A glycine set within a helix, with no side chain to cover its backbone, was the most distinctive residue of the site on the target, a DUF2750 domain-containing protein from Microbacteriaceae. The starting design was a 65-residue minibinder. All structures and changes in binding described here were obtained by computationally evaluating predicted complexes, and none was measured.

Target sequence: MIGEKLRYHGVALARLVAEAGQEVTIHALKDRSHCAYAVNDDVIFVKYSTSRLSPWRFAFSDDQRAELEELACEYPAVWIVLVCGPEGVLTIPWADVLTELLGENDEGAFSLQASRKRGEKFRLSGIWDAPLVISEKDFPSRLFD

Starting binder sequence: REEEPLSEEERREVIEAYRELRGDVEDEDTRVRVLAAYRFLMAVAAGKPVTLTFRSETGRAEIEF

Structure prediction before any mutation:
Amino acid sequence: MIGEKLRYHGVALARLVAEAGQEVTIHALKDRSHCAYAVNDDVIFVKYSTSRLSPWRFAFSDDQRAELEELACEYPAVWIVLVCGPEGVLTIPWADVLTELLGENDEGAFSLQASRKRGEKFRLSGIWDAPLVISEKDFPSRLFD
Amino acid sequence: REEEPLSEEERREVIEAYRELRGDVEDEDTRVRVLAAYRFLMAVAAGKPVTLTFRSETGRAEIEF
């Protein structure tokens, strides 16, 4: 029986190797939350939501926030990867989450929410009421641009 | 050191899990890559030191322990 986390992380990793179009080397990092993978010289941090339909919510704990900050000091780029149930996979740089979706003085745990109206692109929101529009086509190709 | 392959039952389970979330796997190259990704994750969950590599010169996804 394949566990829930493996099902969803597997979608992200399978797409990564199938669609990268270049040589890719992946290993699991020894992060406390078991969400982080090295992908060549960079990191992906994978979260998932089991909701079958919009919206999809992704909670990041205090420990996960600290791990993201630590990884950002160690690697050239850290990408948030959000598996939105069966509907798609989103990616955004952690740096853009900090500047576009969280407040300047926010610390610790936070949540992101993805939503999609029929026929439209995904919208990703954090604390701000002005969400970002994210193309699902960014994953995985944007990681390699 | 050779890697332990997925059993036939495990391969079916992986492909069905992927189908439920992403969709049908219509070609053998994609199927091999899907199986490799899940095999990698199962090895990670088992605590094994493992690397997943896609090699552009062969078009193959491989697992190294």

The binder's first helix lay along target Ile2, Arg7 and Val11, while its second crossed target Gly10, Leu13 and Ala14. Its first strand formed backbone hydrogen bonds with target Val24 and Ile26. Each variant was built on, and compared with, the current lead, initially the starting design.

## Variant 1

L21I/R55I underperformed in silico. In the binder's first helix, Ile21 retained the contacts of Leu21 with target Arg7, Tyr8 and Val11 but no longer reached Pro86. On the first strand, Arg55 had only grazed target Glu23, and Ile55 found no stable partner. Branching close to the backbone may have suited helical position 21 poorly.

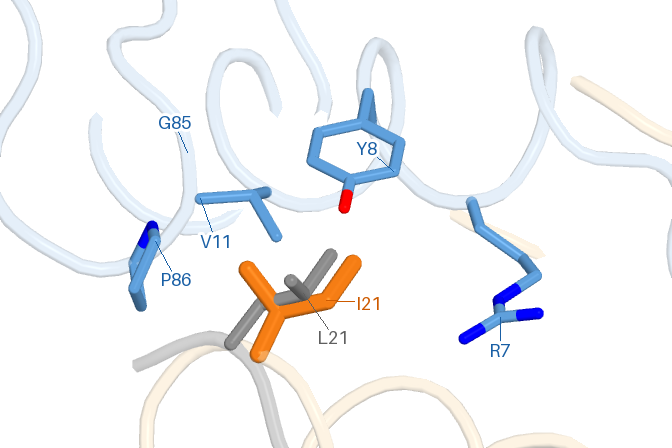
L21I beside target Arg7, Tyr8, Val11 and Pro86, with the old side chain gray, the new one orange and target residues blue. These views use one predicted model apiece and draw its polar contacts as dashes; the text counts only contacts that most of the models share.

## Variant 2

A17R/E20A was predicted to be deleterious. Binder Ala17 had rested against target Arg7; its replacement added contact with Val11 but brought a positive charge close to that arginine. Ala20 simultaneously gave up the salt bridge from Glu20 to target Arg7. Both substitutions plausibly worsened the charge balance there.

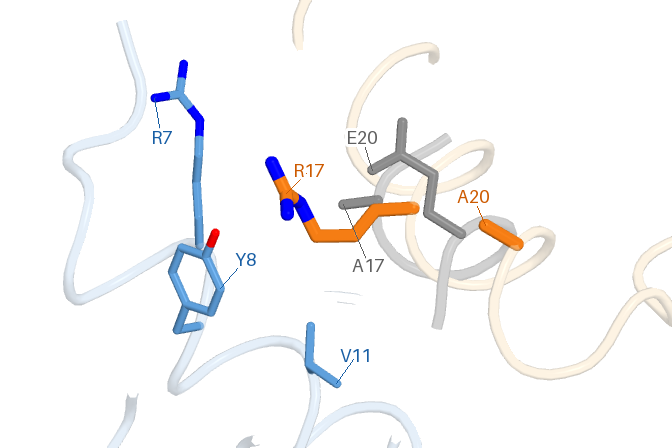
A17R/E20A near target Arg7, Tyr8 and Val11, with the old binder superimposed on the new pose.

## Variant 3

Y18F/L21N outperformed the starting design in silico and became the current lead. Binder residue 18, now without its hydroxyl, shifted from target Val11 and Ala14 to Ala14 and Arg15. Asn21 kept the leucine's contact with target Val11 and traded the others for hydrogen bonds to Arg15 and the Gly85 backbone. A small amide may suit this polar margin, although neither substitution was tested alone.

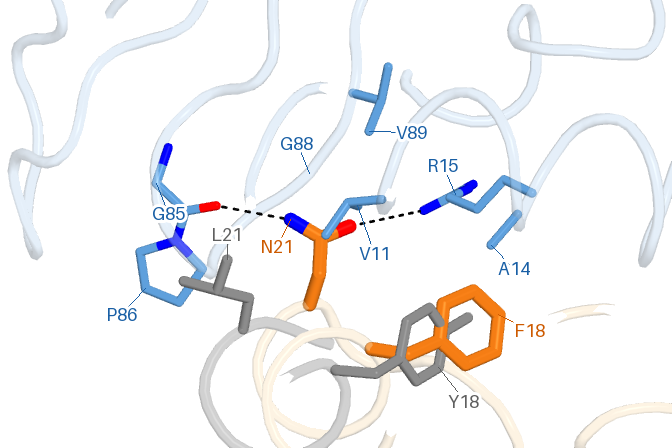
Y18F/L21N among target Val11, Ala14, Arg15 and Gly85.

## Variant 4

By the score, V44I/S56W was far inferior. Ile44, in the second helix, met target Ala28 just as valine had. In the loop after the first strand, Trp56 extended beyond serine's partner, target Gln22, to Ala18, Glu19 and Gly21. However, binder Leu41 and Met42 both lost target Leu6, suggesting that the added bulk disturbed the seating of the second helix.

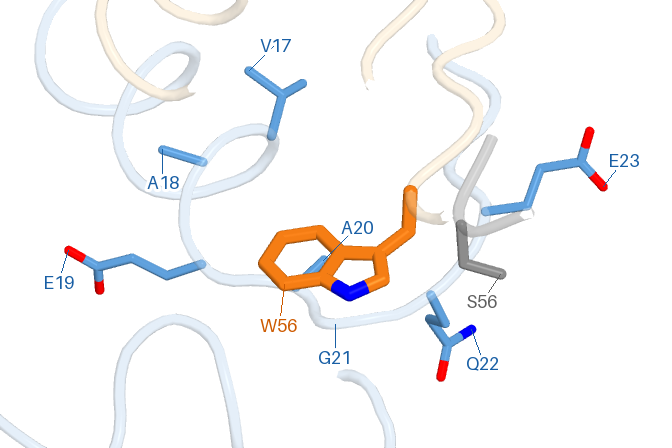
S56W beside target Ala18, Glu19, Gly21 and Gln22.

## Variant 5

L52I/A61K was computed to be unfavorable. Ile52 preserved the backbone pairing and side-chain contact with target Ile26 but lost Val17, which leucine had also covered. Position 61, on the second strand, had no persistent target contact with either side chain. The shape of leucine may better bridge the target's helix and strand.

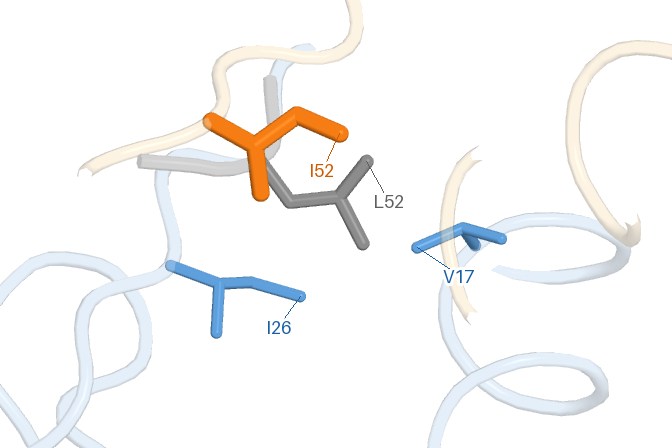
L52I between target Val17 and Ile26.

## Variant 6

A37E/A61S underperformed severely in silico, and the complex could not be modelled with confidence. Binder Ala37 had sat against target Leu13 and Ala14, a nonpolar surface with little apparent room for a carboxylate. Because position 61 had been out of contact, Glu37 was the likelier cause.

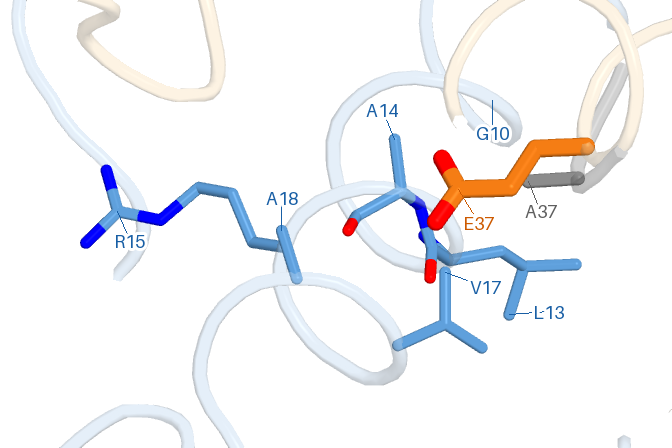
A37E near target Leu13 and Ala14, with the variant superimposed on the earlier design's pose.

## Variant 7

E13D/V14P proved inferior by the score. Binder Glu13 had touched target Met1 and Ile2, hydrogen-bonded to the Ile2 backbone and formed a salt bridge with Arg7. The shorter Asp13 kept only the interactions with Ile2. Pro14 met target Ile2 as valine had, but proline lacks a backbone NH and may have strained the first helix.

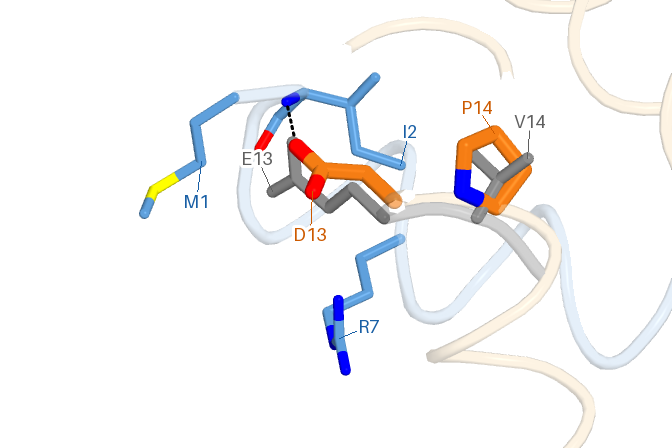
E13D/V14P beside target Met1, Ile2 and Arg7.

## Variant 8

F18P/L41I was predicted to be strongly deleterious. Pro18 abandoned target Ala14 and Arg15 for Arg7, Tyr8 and Val11. In the second helix, Leu41 had nestled among target Leu6, His9, Leu13 and Tyr37; Ile41 exchanged His9 and Tyr37 for Ile2 and Gly10. Binder Glu20 also lost its salt bridge to target Arg7, and the overall pattern suggested displacement of both helices.

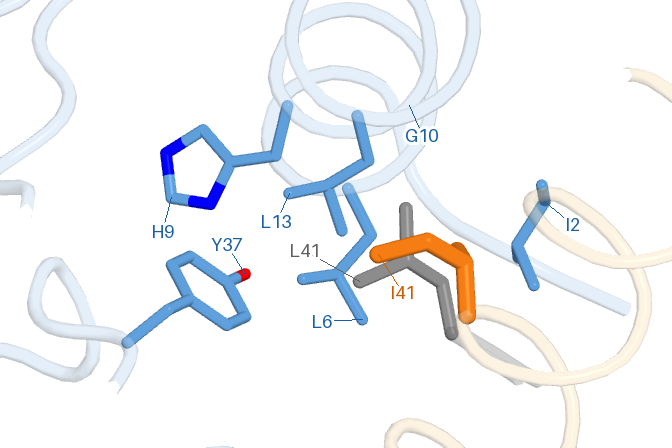
L41I among target Ile2, Leu6, His9, Gly10, Leu13 and Tyr37.

## Variant 9

R33V/L41S was computed to be unfavorable. Val33, in the second helix, touched target Val17 and Ala18 but could not replace the arginine's hydrogen bond to the Ala18 backbone. Ser41 reached only target Leu6, probably leaving the largely hydrophobic pocket underfilled.

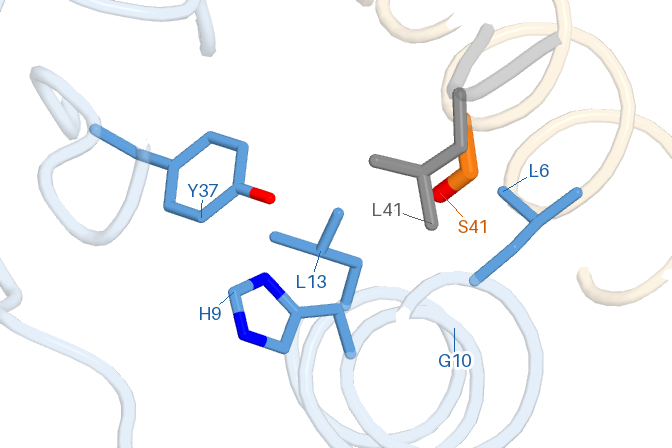
L41S facing target Leu6, His9, Leu13 and Tyr37.

## Variant 10

R22K/A45M was predicted to be beneficial and was adopted as the current lead. Binder loop residue Arg22 had lain near the like-charged target Arg116, whereas Lys22 merely brushed Pro86 and Glu87. Met45 reached target Lys5 from a second-helix position where alanine had made no lasting contact. Meanwhile, binder Glu20 switched its salt bridge from target Arg7 to Arg52. Reduced repulsion and added nonpolar contact could each have contributed.

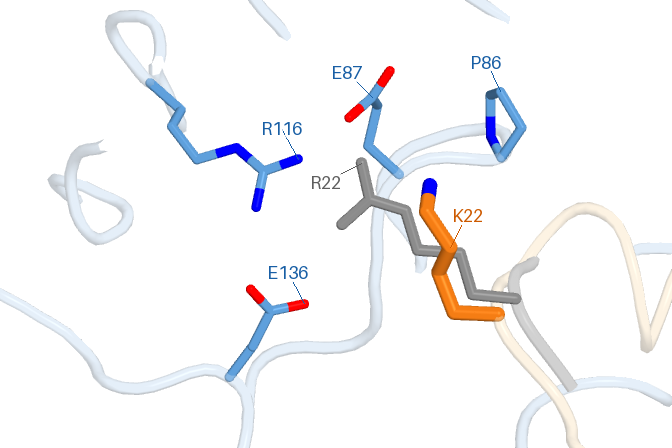
R22K near target Pro86, Glu87, Arg116 and Glu136.

## Variant 11

L41A/V50P underperformed the current lead in silico. Ala41 retained only marginal contact with target Leu6 and Leu13, and loop residue 50 remained peripheral to target Ile26 and His27. Binder Met45 gained target Leu6 and His9, apparently without compensating. As with serine, removing the leucine's bulk was the more probable liability.

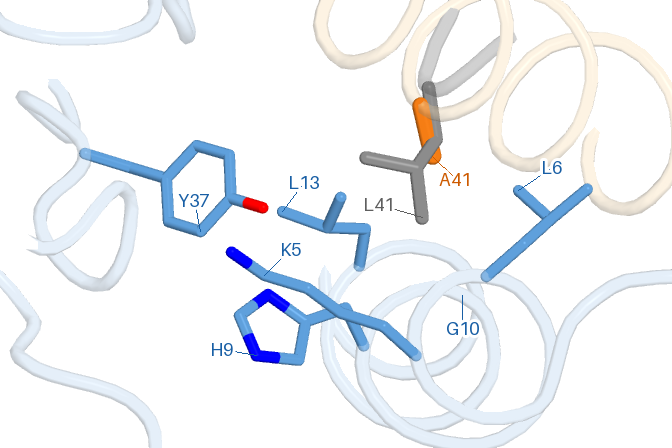
L41A facing target Lys5, Leu6, His9, Leu13 and Tyr37.

## Variant 12

For V34I/F54W, the computed effect was unfavorable. Binder Val34 had lain against target Ala14, which the larger isoleucine scarcely touched. Trp54 kept the phenylalanine's contacts with target Val17 and Gln22 and its backbone pairing with Val24, and added Ala20. Binder Glu20 lost its salt bridge to target Arg52, but the contacts offered no clear single explanation.

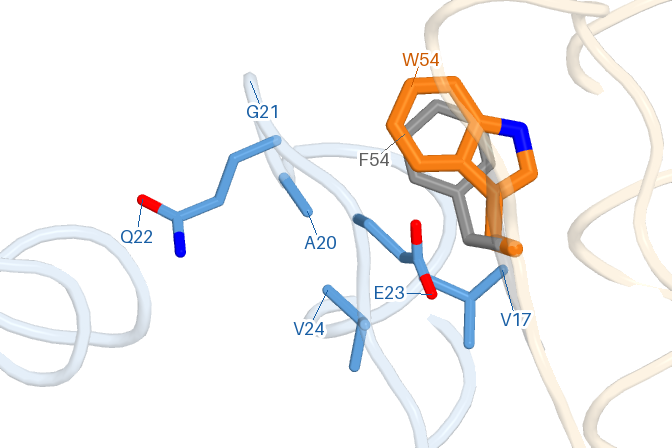
F54W among target Val17, Ala20, Gln22 and Val24.

## Variant 13

The score rated E13Q/F40L inferior. Gln13 reproduced the glutamate's interactions with target Met1 and Ile2. In the second helix, Phe40 had spanned target Leu13, Ile26, His27 and Tyr37, whereas Leu40 met only Ile26. Binder Leu52 and Phe54 also lost contacts, so the ring may have supported the junction of helix and strand.

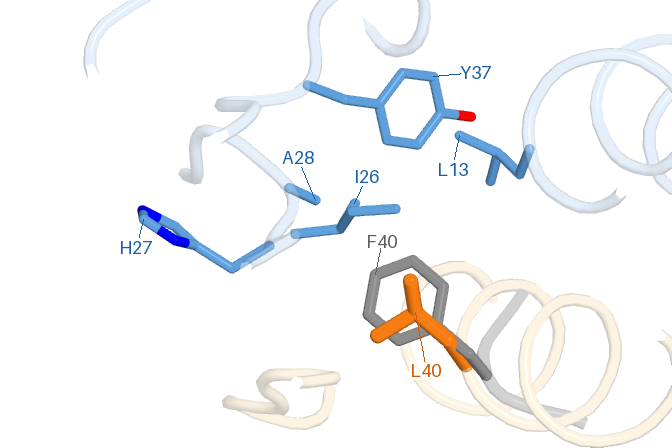
F40L beside target Leu13, Ile26, His27 and Tyr37.

## Variant 14

E13D/R55L was computed to be highly unfavorable. Asp13 still touched target Ile2, but its hydrogen bond moved to the Met1 backbone. Binder Arg55 formed a salt bridge with target Glu23 in the current lead, and Leu55 reduced this to simple contact. Shorter reach and lost charge pairing may both have mattered, although the size of the decline was not readily explained.

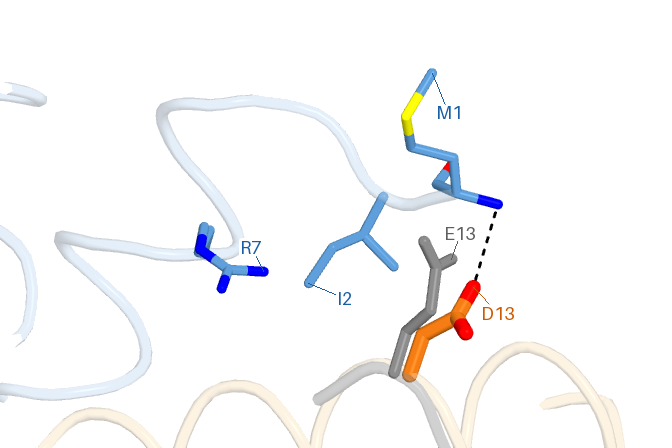
E13D beside target Met1, Ile2 and Arg7.

## Variant 15

V14Y/E20W was predicted to be neutral and was not retained. Tyr14 added target Leu6 to the existing Ile2 contact. Trp20 spread over target Arg7, Tyr8, Gly85 and Pro86 at the expense of the salt bridge to Arg52, while binder Glu10 and Glu13 lost side-chain contact with target Ile2. Gains and losses appeared to cancel.

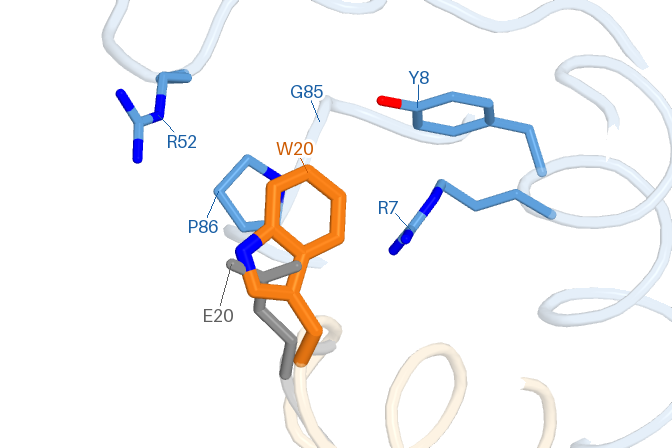
E20W among target Arg7, Tyr8, Arg52, Gly85 and Pro86.

## Variant 16

N21S/V44Y fell far short of the current lead by the score. Ser21 kept target Val11 but lost the asparagine's contacts with Pro86 and Gly88 and its hydrogen bond to the Gly85 backbone. Tyr44 found no partner beyond target Ala28. Serine was probably too short to engage the loop, and tyrosine may have crowded its position.

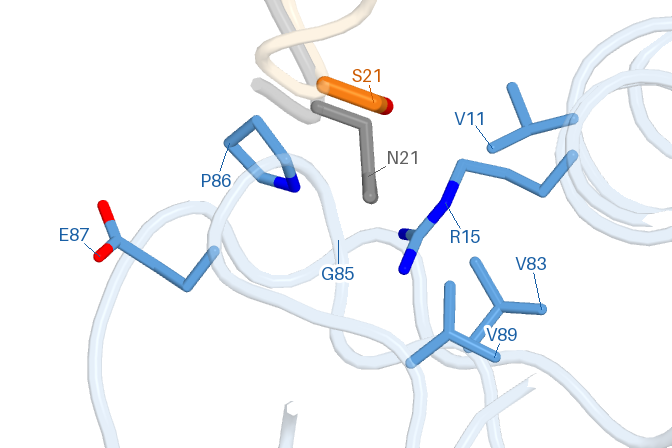
N21S near target Val11, Arg15, Gly85 and Pro86.

## Variant 17

Y38F/S56P outperformed the current lead in silico and replaced it. In the second helix, Phe38 gave up the tyrosine's hydrogen bond to the target Val11 backbone and its Ala14 contact, lying over Leu6, Gly10 and Val11. Pro56 added target Glu23 to the Gln22 contact, although binder Arg55 lost its salt bridge there. A nonpolar ring may suit the surface left open by the glycine, and proline may stiffen the loop; their effects were not separated.

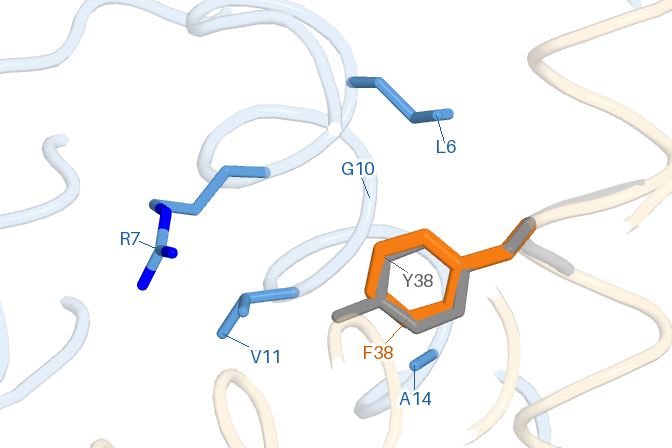
Y38F over target Leu6, Arg7, Gly10, Val11 and Ala14.

## Final design and site preferences

Variant 17, carrying Y18F/L21N/R22K/Y38F/A45M/S56P, was the best design overall. It was far superior to the starting design by the score, and its interface was predicted with confidence.

Final binder sequence: REEEPLSEEERREVIEAFRENKGDVEDEDTRVRVLAAFRFLMAVMAGKPVTLTFRPETGRAEIEF

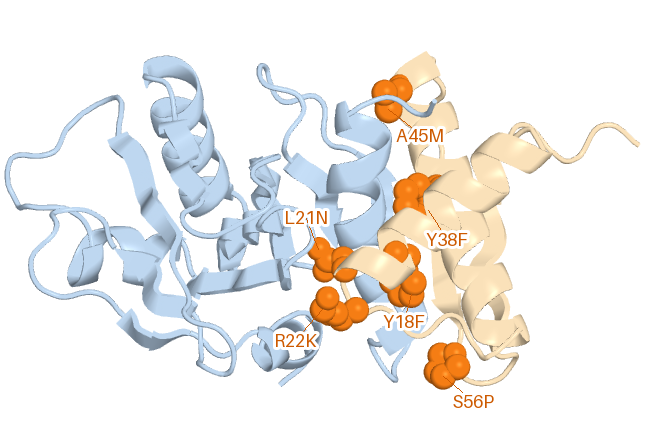
The final complex, with the target pale blue, the binder pale orange and side chains that differ from the start shown as orange spheres.

Because substitutions were made in pairs, preferences at individual positions remained inferences. The predictions favored a nonpolar core on the binder's second helix: a small Ala37 against target Leu13 and Ala14, Phe38 over target Gly10, Phe40 between target Leu13 and Ile26, and Leu41 among target Leu6, His9, Leu13 and Tyr37. Met45 extended this surface to target Lys5 and Leu6, and binder Leu52 and Phe54 covered target Val17 while pairing with the target strand.

At the margins, the favored designs had polar groups with enough reach for the target backbone: binder Glu13 for Ile2, Asn21 for Gly85, and Arg33 for Val17 and Ala18. Binder Glu20 complemented target Arg7 and Arg52, although a variant with tryptophan there was neutral.

The predictions argued against positive charge beside target Arg7, a carboxylate at binder position 37, proline within the first helix, and smaller or beta-branched replacements for Leu41. Variants that enlarged Val34, Val44 or Phe54 also fared worse, suggesting that this site rewarded a close fit more than added bulk.